Side-chain changes in an antibody Fv against a Virgibacillus DUF5082 protein

A lysine projecting from a helix, held between aspartates of the antibody, was the most distinctive residue of the modelled site. It belonged to the target, a DUF5082 domain-containing protein from Virgibacillus.

Target sequence: MELNLHKLNSELLELQRLIGIANLRLEEKNEELRRLNSALSQLQLNKSDFNRTKSICIEPEFTTKTLHGNNATKIHNFRENELQVSFSAISDKDISDAENRIIVQINQIKQEIYVIESNISSMETQHTNVNRQKREVENQS

Starting Fv: VH: QVQLVQSGAEVKKPGASVKVSCKAFGYIFTNFDMHWVRQAPGQGLEWVGWIDLLTGATRYAQKFQGRVTMTRDTSISTAYMELSRLRSDDTAVYYCARNKVEAYRAFDSWGQGTMVTVSS VL: DIQMTQSPSSVSASVGDRVTIACQASQYISKSLNWYQQRPGKAPQLLIYKASNLQSGVPSRFSGSGSGTDFTLTINSLQPEDFATYYCQQSHFLPVTFGGGTKLEIK

Computed backbone of the complex, before any changes:
Amino acid sequence: MELNLHKLNSELLELQRLIGIANLRLEEKNEELRRLNSALSQLQLNKSDFNRTKSICIEPEFTTKTLHGNNATKIHNFRENELQVSFSAISDKDISDAENRIIVQINQIKQEIYVIESNISSMETQHTNVNRQKREVENQS
Amino acid sequence: QVQLVQSGAEVKKPGASVKVSCKAFGYIFTNFDMHWVRQAPGQGLEWVGWIDLLTGATRYAQKFQGRVTMTRDTSISTAYMELSRLRSDDTAVYYCARNKVEAYRAFDSWGQGTMVTVSS
Amino acid sequence: DIQMTQSPSSVSASVGDRVTIACQASQYISKSLNWYQQRPGKAPQLLIYKASNLQSGVPSRFSGSGSGTDFTLTINSLQPEDFATYYCQQSHFLPVTFGGGTKLEIK
């Protein structure tokens, strides 16, 4: 005697559990992407302000932490950078390196999102197929 | 000020192709994805596809796969959508739309739309 | 693909009325639901993002709520400029998908 209905119900429960976990992971990655996009926008705004100040002033002063701190830990980063705000110059290379690191992370998160979406889509299709098989078994009994 | 300016209306015959442009102003073009959404007369909104303006990577809705090509020219901050083998049911207003920083795939800036009319 | 079911398809209301528009997703989308206003002959404009966040420049008479599959847009004290078509849109998966729209007409 085959326990096809018992097996099909077990598959449905496991698929529902896995889809639920995958949706939670997708939420986490979307939030990570939001934070990275916001950090990039802030870094680029601060870079624009620095370049504008540099073109007006003879010797601009800044720190790399001031240029990127608004999204992550604004009060803590501001205090640390204020103490480091002296007549030292931040190199254009340091700013460009920070920008490039954020862009690399954004692209990595986008790829992870695409994989999670593909996995959810596959599991949803499988869930639909198992439900159809269950209906067929129920109708034959 | 963020602004997306699209090319003008097009009238095409069935079987032809159309290429719509979308020029971006007031922001760093490659930081955002560009989406294309269409609206047939009297109908709702339909997503056509998406392009990563930095890498050039694309994804298209299944119904347009093989007929649509999305490209960009980063030197002039312009995105393009080309739709080939046009049919009468491709008659629609085509919009470009930019994603919101705070909500990926929410569209906080839209072009004014480009009417594409396909008639014999 | 996620189907977005929007109701009602149209509603007649008077200036000063309160209107509620519902949107239901065919699958779990968390809070990844956005609302747009479209006036005749114009591009859509973002009102609400991530279910309940008001877009910059949108009047506070607009509010959104919901999570999972069931979402609502509420407009308190309708103004003449609010008579337009409203769309919900999920942003959880590609392809992003839109509801069928709700046309809000003056009574």

All structures and shifts in binding described here were predicted, not measured. Residues are numbered sequentially along each chain, and those of the antibody are marked VH or VL.

In the starting model, that lysine, target K110, formed salt bridges with VH D33 and VH D52 and lay against VH Y104. The VH loops also reached target N37, Q44 and E117, while VL covered the region around target N23, E27 and I120. Each step was compared with the baseline, the best design up to that point.

1. VL S30->K/F93->K replaced a CDR-L1 serine that hydrogen-bonded to target E27 and a CDR-L3 phenylalanine that rested on target L26 and I120. The pair was computed to be strongly unfavorable and was dropped. The variant could not be placed reliably on the target. A charge on a hydrophobic patch may have been costly, as may extra bulk at the serine, but the effects were not separated.

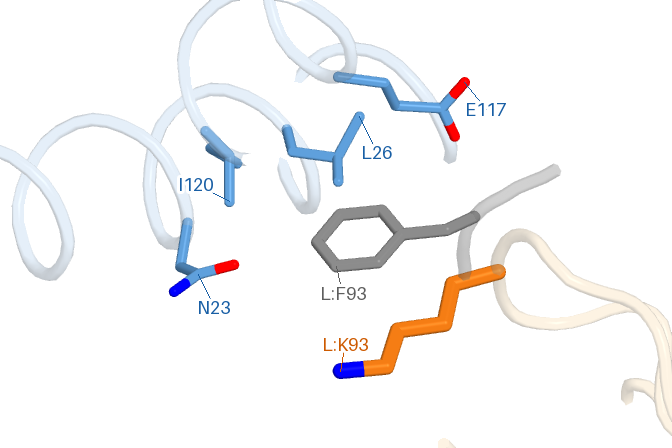
VL F93->K beside target N23, L26, E117 and I120, with the old side chain gray, the new one orange and target residues blue. In every panel, a dashed line is a polar contact in that particular model; the discussion ignores those that don't recur across predictions.

2. VH T55->K lengthened a CDR-H2 residue that only grazed target N107. The result was a predicted loss, so threonine stayed. The lysine did settle against N107, but perhaps that contact did not repay the cost of restraining a flexible, charged side chain.

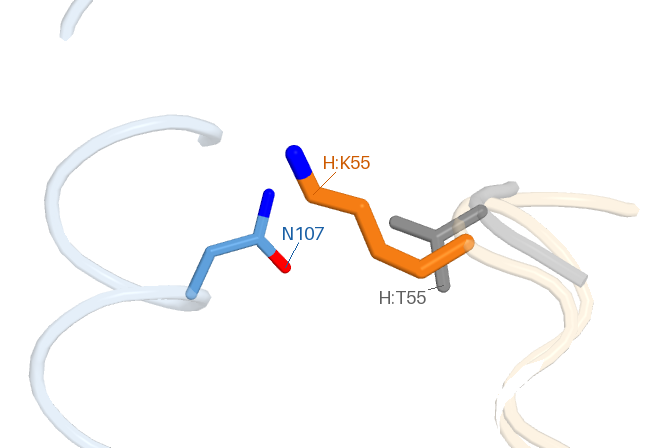
VH T55->K beside target N107.

3. VH V101->L enlarged a CDR-H3 residue lying against target N37 and S38. This change was computed to be favorable and entered the baseline. Leucine kept contact only with N37, so the gain may have reflected a better local fit.

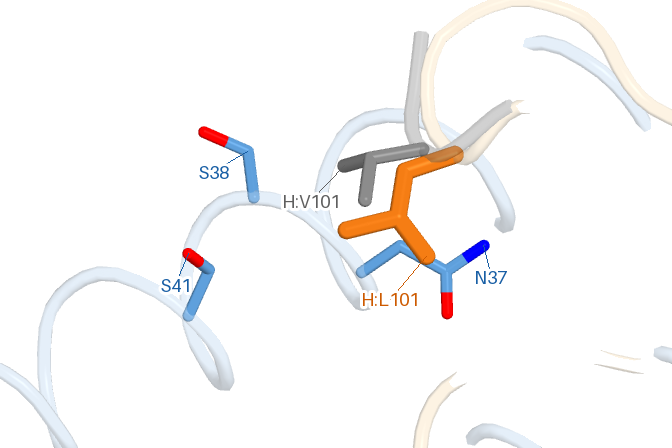
VH V101->L with target N37, S38 and S41.

4. VH D33->S/E102->L removed the CDR-H1 acid paired with target K110 and a CDR-H3 acid that brushed target R34. A large predicted loss left the baseline as it was. No dependable complex emerged. Losing the salt bridge was the likelier cause, although neither change was tested alone.

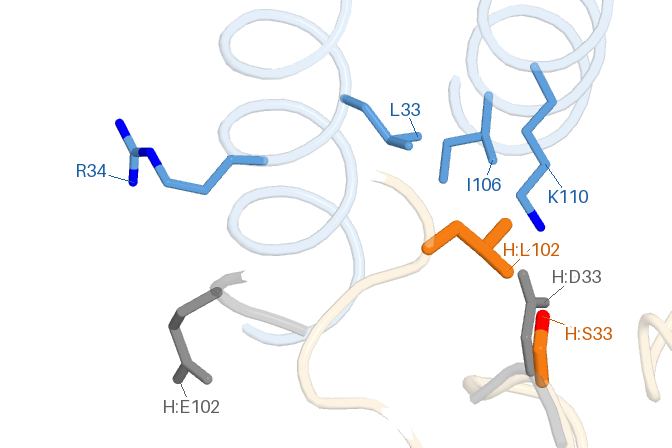
VH D33->S/E102->L laid onto the earlier design's pose, with target L33, R34, I106 and K110.

5. VH L54->G/R105->S shortened a CDR-H2 leucine touching target I103 and a CDR-H3 arginine salt-bridged to target E117. The combination was expected to reduce affinity sharply and was set aside. Its binding geometry was uncertain, plausibly because a hydrophobic contact and a charge pair had been given up together.

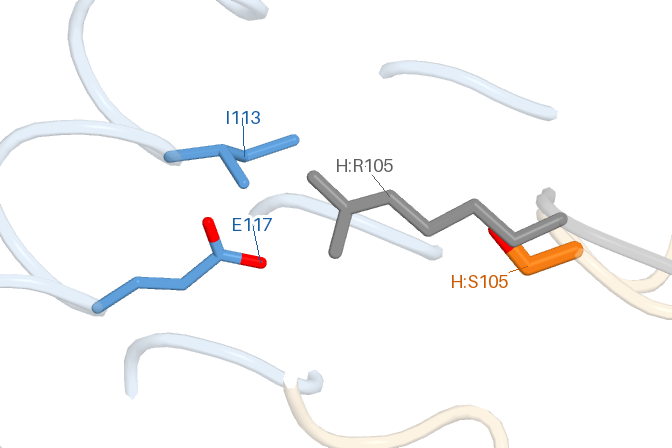
VH R105->S near target I113 and E117.

6. VH D33->E added a methylene to an acid paired with target K110. Predicted binding was essentially unchanged, and the baseline kept aspartate. Glutamate preserved the salt bridge, suggesting that extra length was tolerable in this setting when the charge remained.

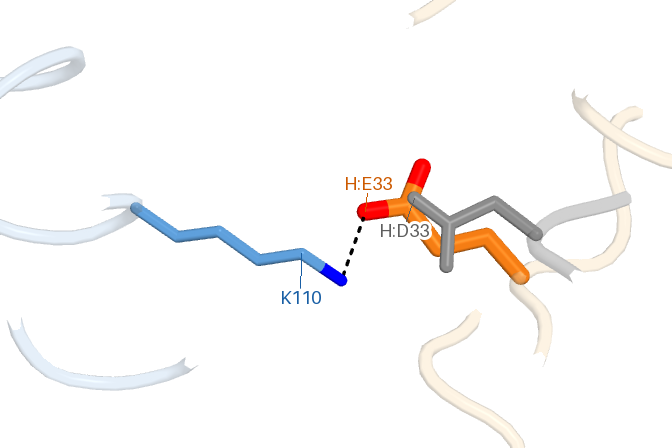
VH D33->E beside target K110.

7. VH N31->L replaced a CDR-H1 amide that hydrogen-bonded to target Q44. Computed to be highly unfavorable, the change was not kept. The model gave no trustworthy placement. Leucine resembles asparagine in size but its side chain cannot hydrogen-bond, so the polar contact probably mattered.

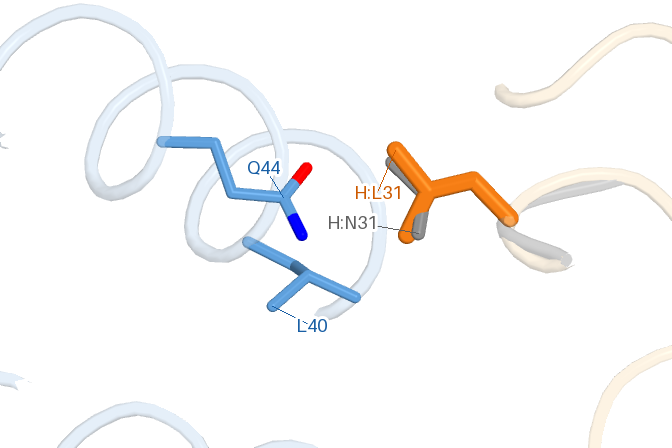
VH N31->L laid onto the earlier design's pose, with target L40 and Q44.

8. VH D33->W put an indole in place of a carboxylate that met target K110. The predicted loss was large, and aspartate remained. No reliable binding mode was found. Since glutamate had been tolerated, lost charge, excessive bulk or both were likely responsible.

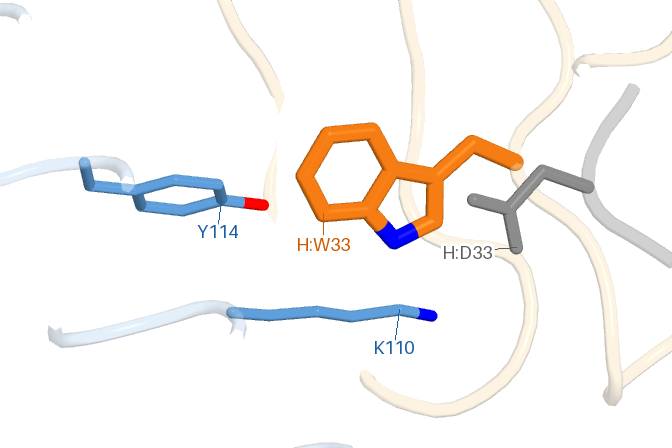
VH D33->W with target K110 and Y114.

9. VH D33->N/Y104->L neutralized the same partner of target K110 and replaced a CDR-H3 tyrosine lying across target L33, K110 and I113. This variant was expected to reduce affinity greatly and was discarded. Its contacts could not be assigned with confidence. The target lysine would have lost both a countercharge and an aromatic neighbor, and either could have mattered.

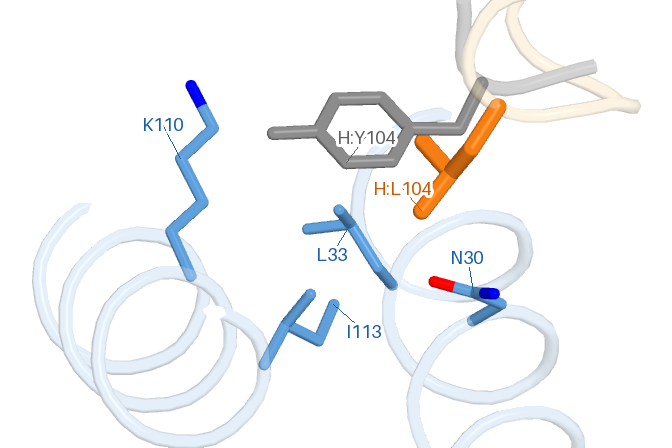
VH Y104->L among target N30, L33, K110 and I113.

10. VH L101->A trimmed the leucine resting on target N37 to a methyl group. It was computed to be unfavorable, and leucine was retained. Alanine still touched N37 and made a backbone hydrogen bond with it, but presumably filled the space less well.

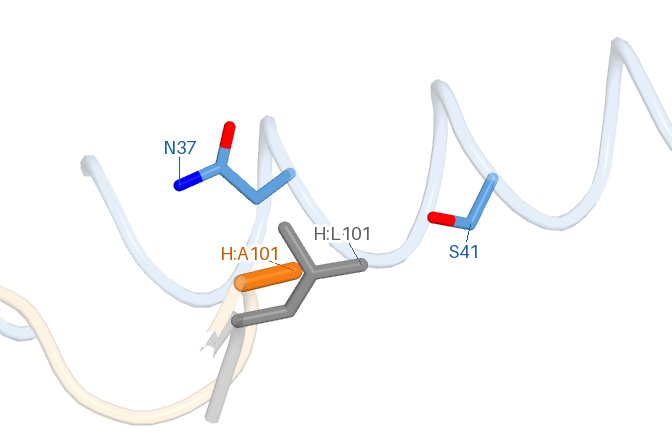
VH L101->A near target N37 and S41.

11. VL F93->L exchanged an aromatic ring, which in this baseline contacted target I120, for a branched aliphatic group. The change was expected to enhance affinity and was carried forward. Leucine lay against both target E117 and I120, suggesting that a smaller hydrophobic side chain sat more comfortably along the helix.

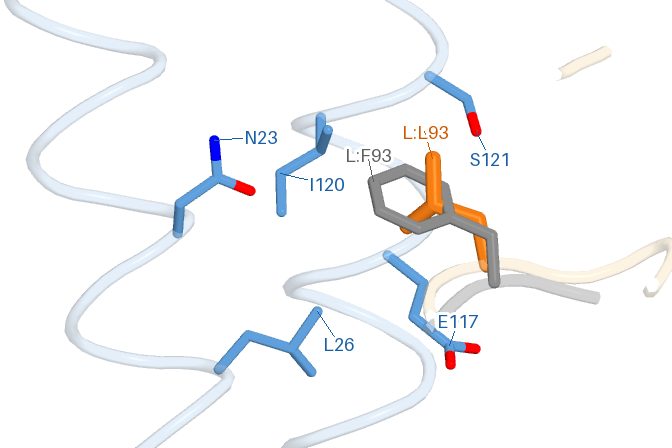
VL F93->L with target N23, L26, E117, I120 and S121.

12. VH L101->Y introduced a ring where leucine touched target N37 and, in the current model, made a backbone hydrogen bond with it. A large predicted loss followed, and the baseline stood. Tyrosine found no persistent target contact, although VH W50 now met target Y114. Taken with valine and alanine, this suggested a size optimum near leucine.

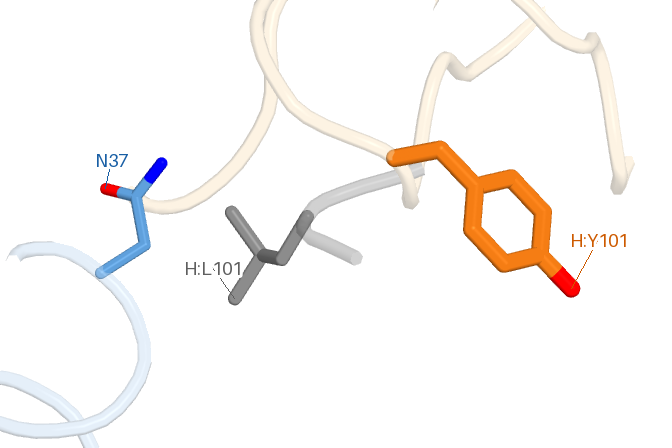
VH L101->Y beside target N37.

13. VH D33->E/R105->Y altered the residues salt-bridged to target K110 and E117, respectively. Together they were computed to be strongly unfavorable and were not adopted. Glutamate kept its bridge, and the new tyrosine hydrogen-bonded to E117. Elsewhere, VH W50 met target Y114, VH Y104 gained a hydrogen bond to target K110 but left I113, and VL H92 lost its packing against target L26. This wider rearrangement may have outweighed the contacts gained.

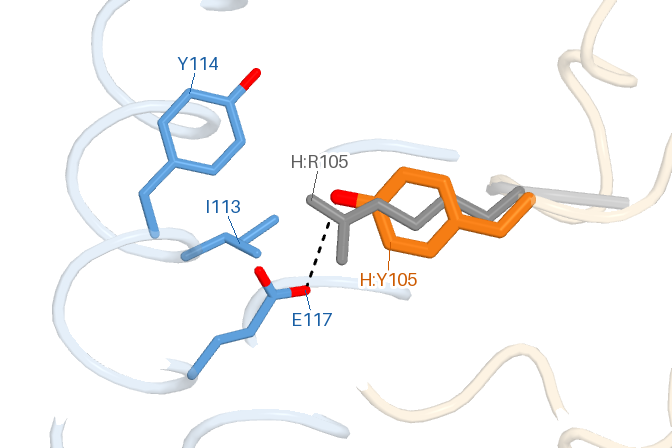
VH R105->Y with target I113, Y114 and E117.

14. VH K100->S/R105->Y changed a CDR-H3 lysine with no lasting target contact, along with the arginine paired with target E117. The outcome was a predicted gain, and both changes joined the baseline. Tyrosine hydrogen-bonded to E117 and also packed against it, serine made no steady contact, and VH L101 lost its backbone hydrogen bond to target N37. Comparison with step 13 suggested that the tyrosine's value depended on its neighbors, or that serine helped indirectly through loop shape. Neither change could be credited alone.

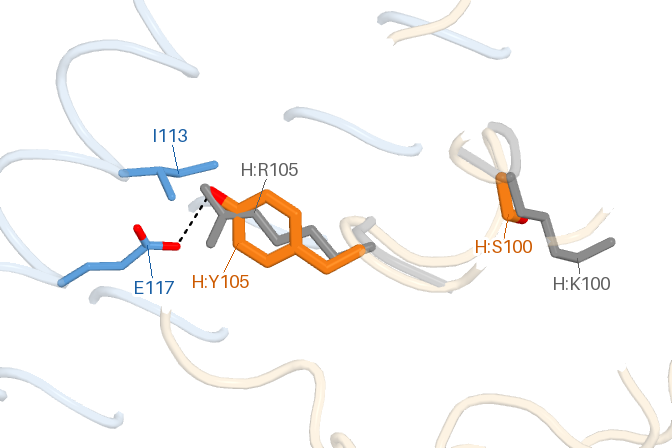
VH K100->S/R105->Y with target I113 and E117.

15. VL S30->K/L94->N replaced the serine hydrogen-bonded to target E27 and a CDR-L3 leucine at the fringe of target E117. Expected to reduce affinity severely, the pair was rejected. The complex was too uncertain to interpret. Its shared change with step 1 cast suspicion on lysine, despite the nearby acid, but that change was never isolated.

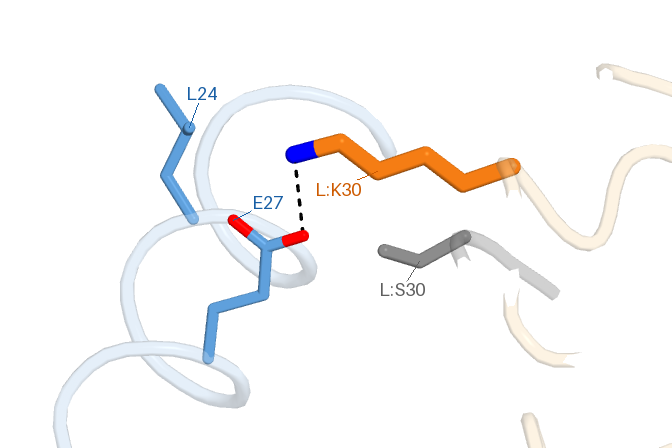
VL S30->K near target L24 and E27.

16. VH Y104->R/VL V96->L replaced the tyrosine spanning target L33, K110 and I113, and a CDR-L3 valine without a stable target contact. This gave a predicted loss, leaving the baseline unchanged. Arginine still reached L33 and I113 but brought positive charge close to K110, while the leucine made no steady contact. VH W50 displaced VH R59 as the packing partner of target Y114. Repulsion was a plausible cause, though the VL change could have contributed.

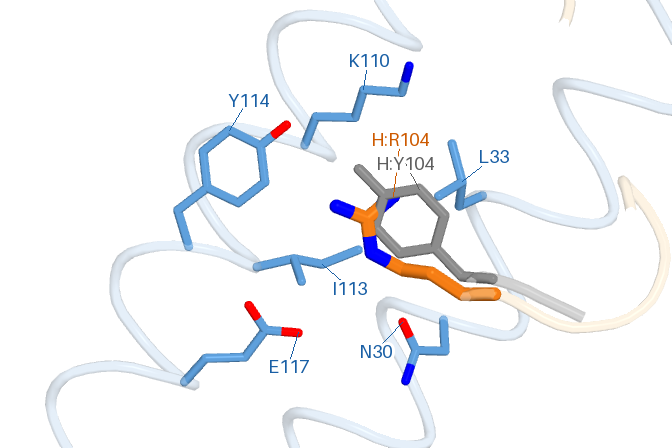
VH Y104->R among target N30, L33, K110, I113, Y114 and E117.

The best design was that of step 14, carrying VH K100->S/V101->L/R105->Y and VL F93->L. It showed a large predicted gain over the start, and its interface was modelled with confidence.

Final Fv: VH: QVQLVQSGAEVKKPGASVKVSCKAFGYIFTNFDMHWVRQAPGQGLEWVGWIDLLTGATRYAQKFQGRVTMTRDTSISTAYMELSRLRSDDTAVYYCARNSLEAYYAFDSWGQGTMVTVSS VL: DIQMTQSPSSVSASVGDRVTIACQASQYISKSLNWYQQRPGKAPQLLIYKASNLQSGVPSRFSGSGSGTDFTLTINSLQPEDFATYYCQQSHLLPVTFGGGTKLEIK

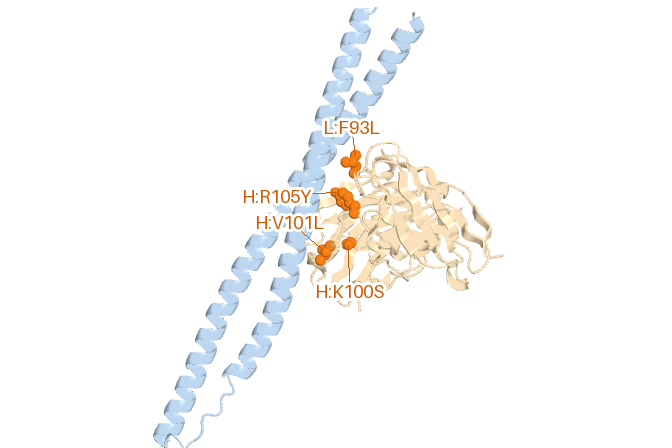
The final complex, with the target pale blue, the Fv pale orange and side chains that differ from the start as orange spheres.

Against this target, the predictions favored surrounding K110 with acids at VH 33 and 52 and a tyrosine at VH 104 that also covered target L33 and I113. They favored leucine at VH 101 against target N37, and at VL 93 against target E117 and I120. Tyrosine at VH 105 suited target E117 when accompanied by VH S100 and D33. Toward the edges, the preferred designs kept small hydrogen-bonding residues, VH N31 for target Q44 and VL S30 for target E27.

The predictions argued against alanine or tyrosine at VH 101, leucine at VH 31, tryptophan at VH 33 and lysine at VH 55. Paired changes gave less direct warnings against small neutral residues at VH 33, positive charge at VH 104, and lysine at VL 30 or 93. Even VH D33->E, neutral by itself, was computed to be strongly unfavorable alongside VH R105->Y, so a tolerated change needed checking again in each new combination.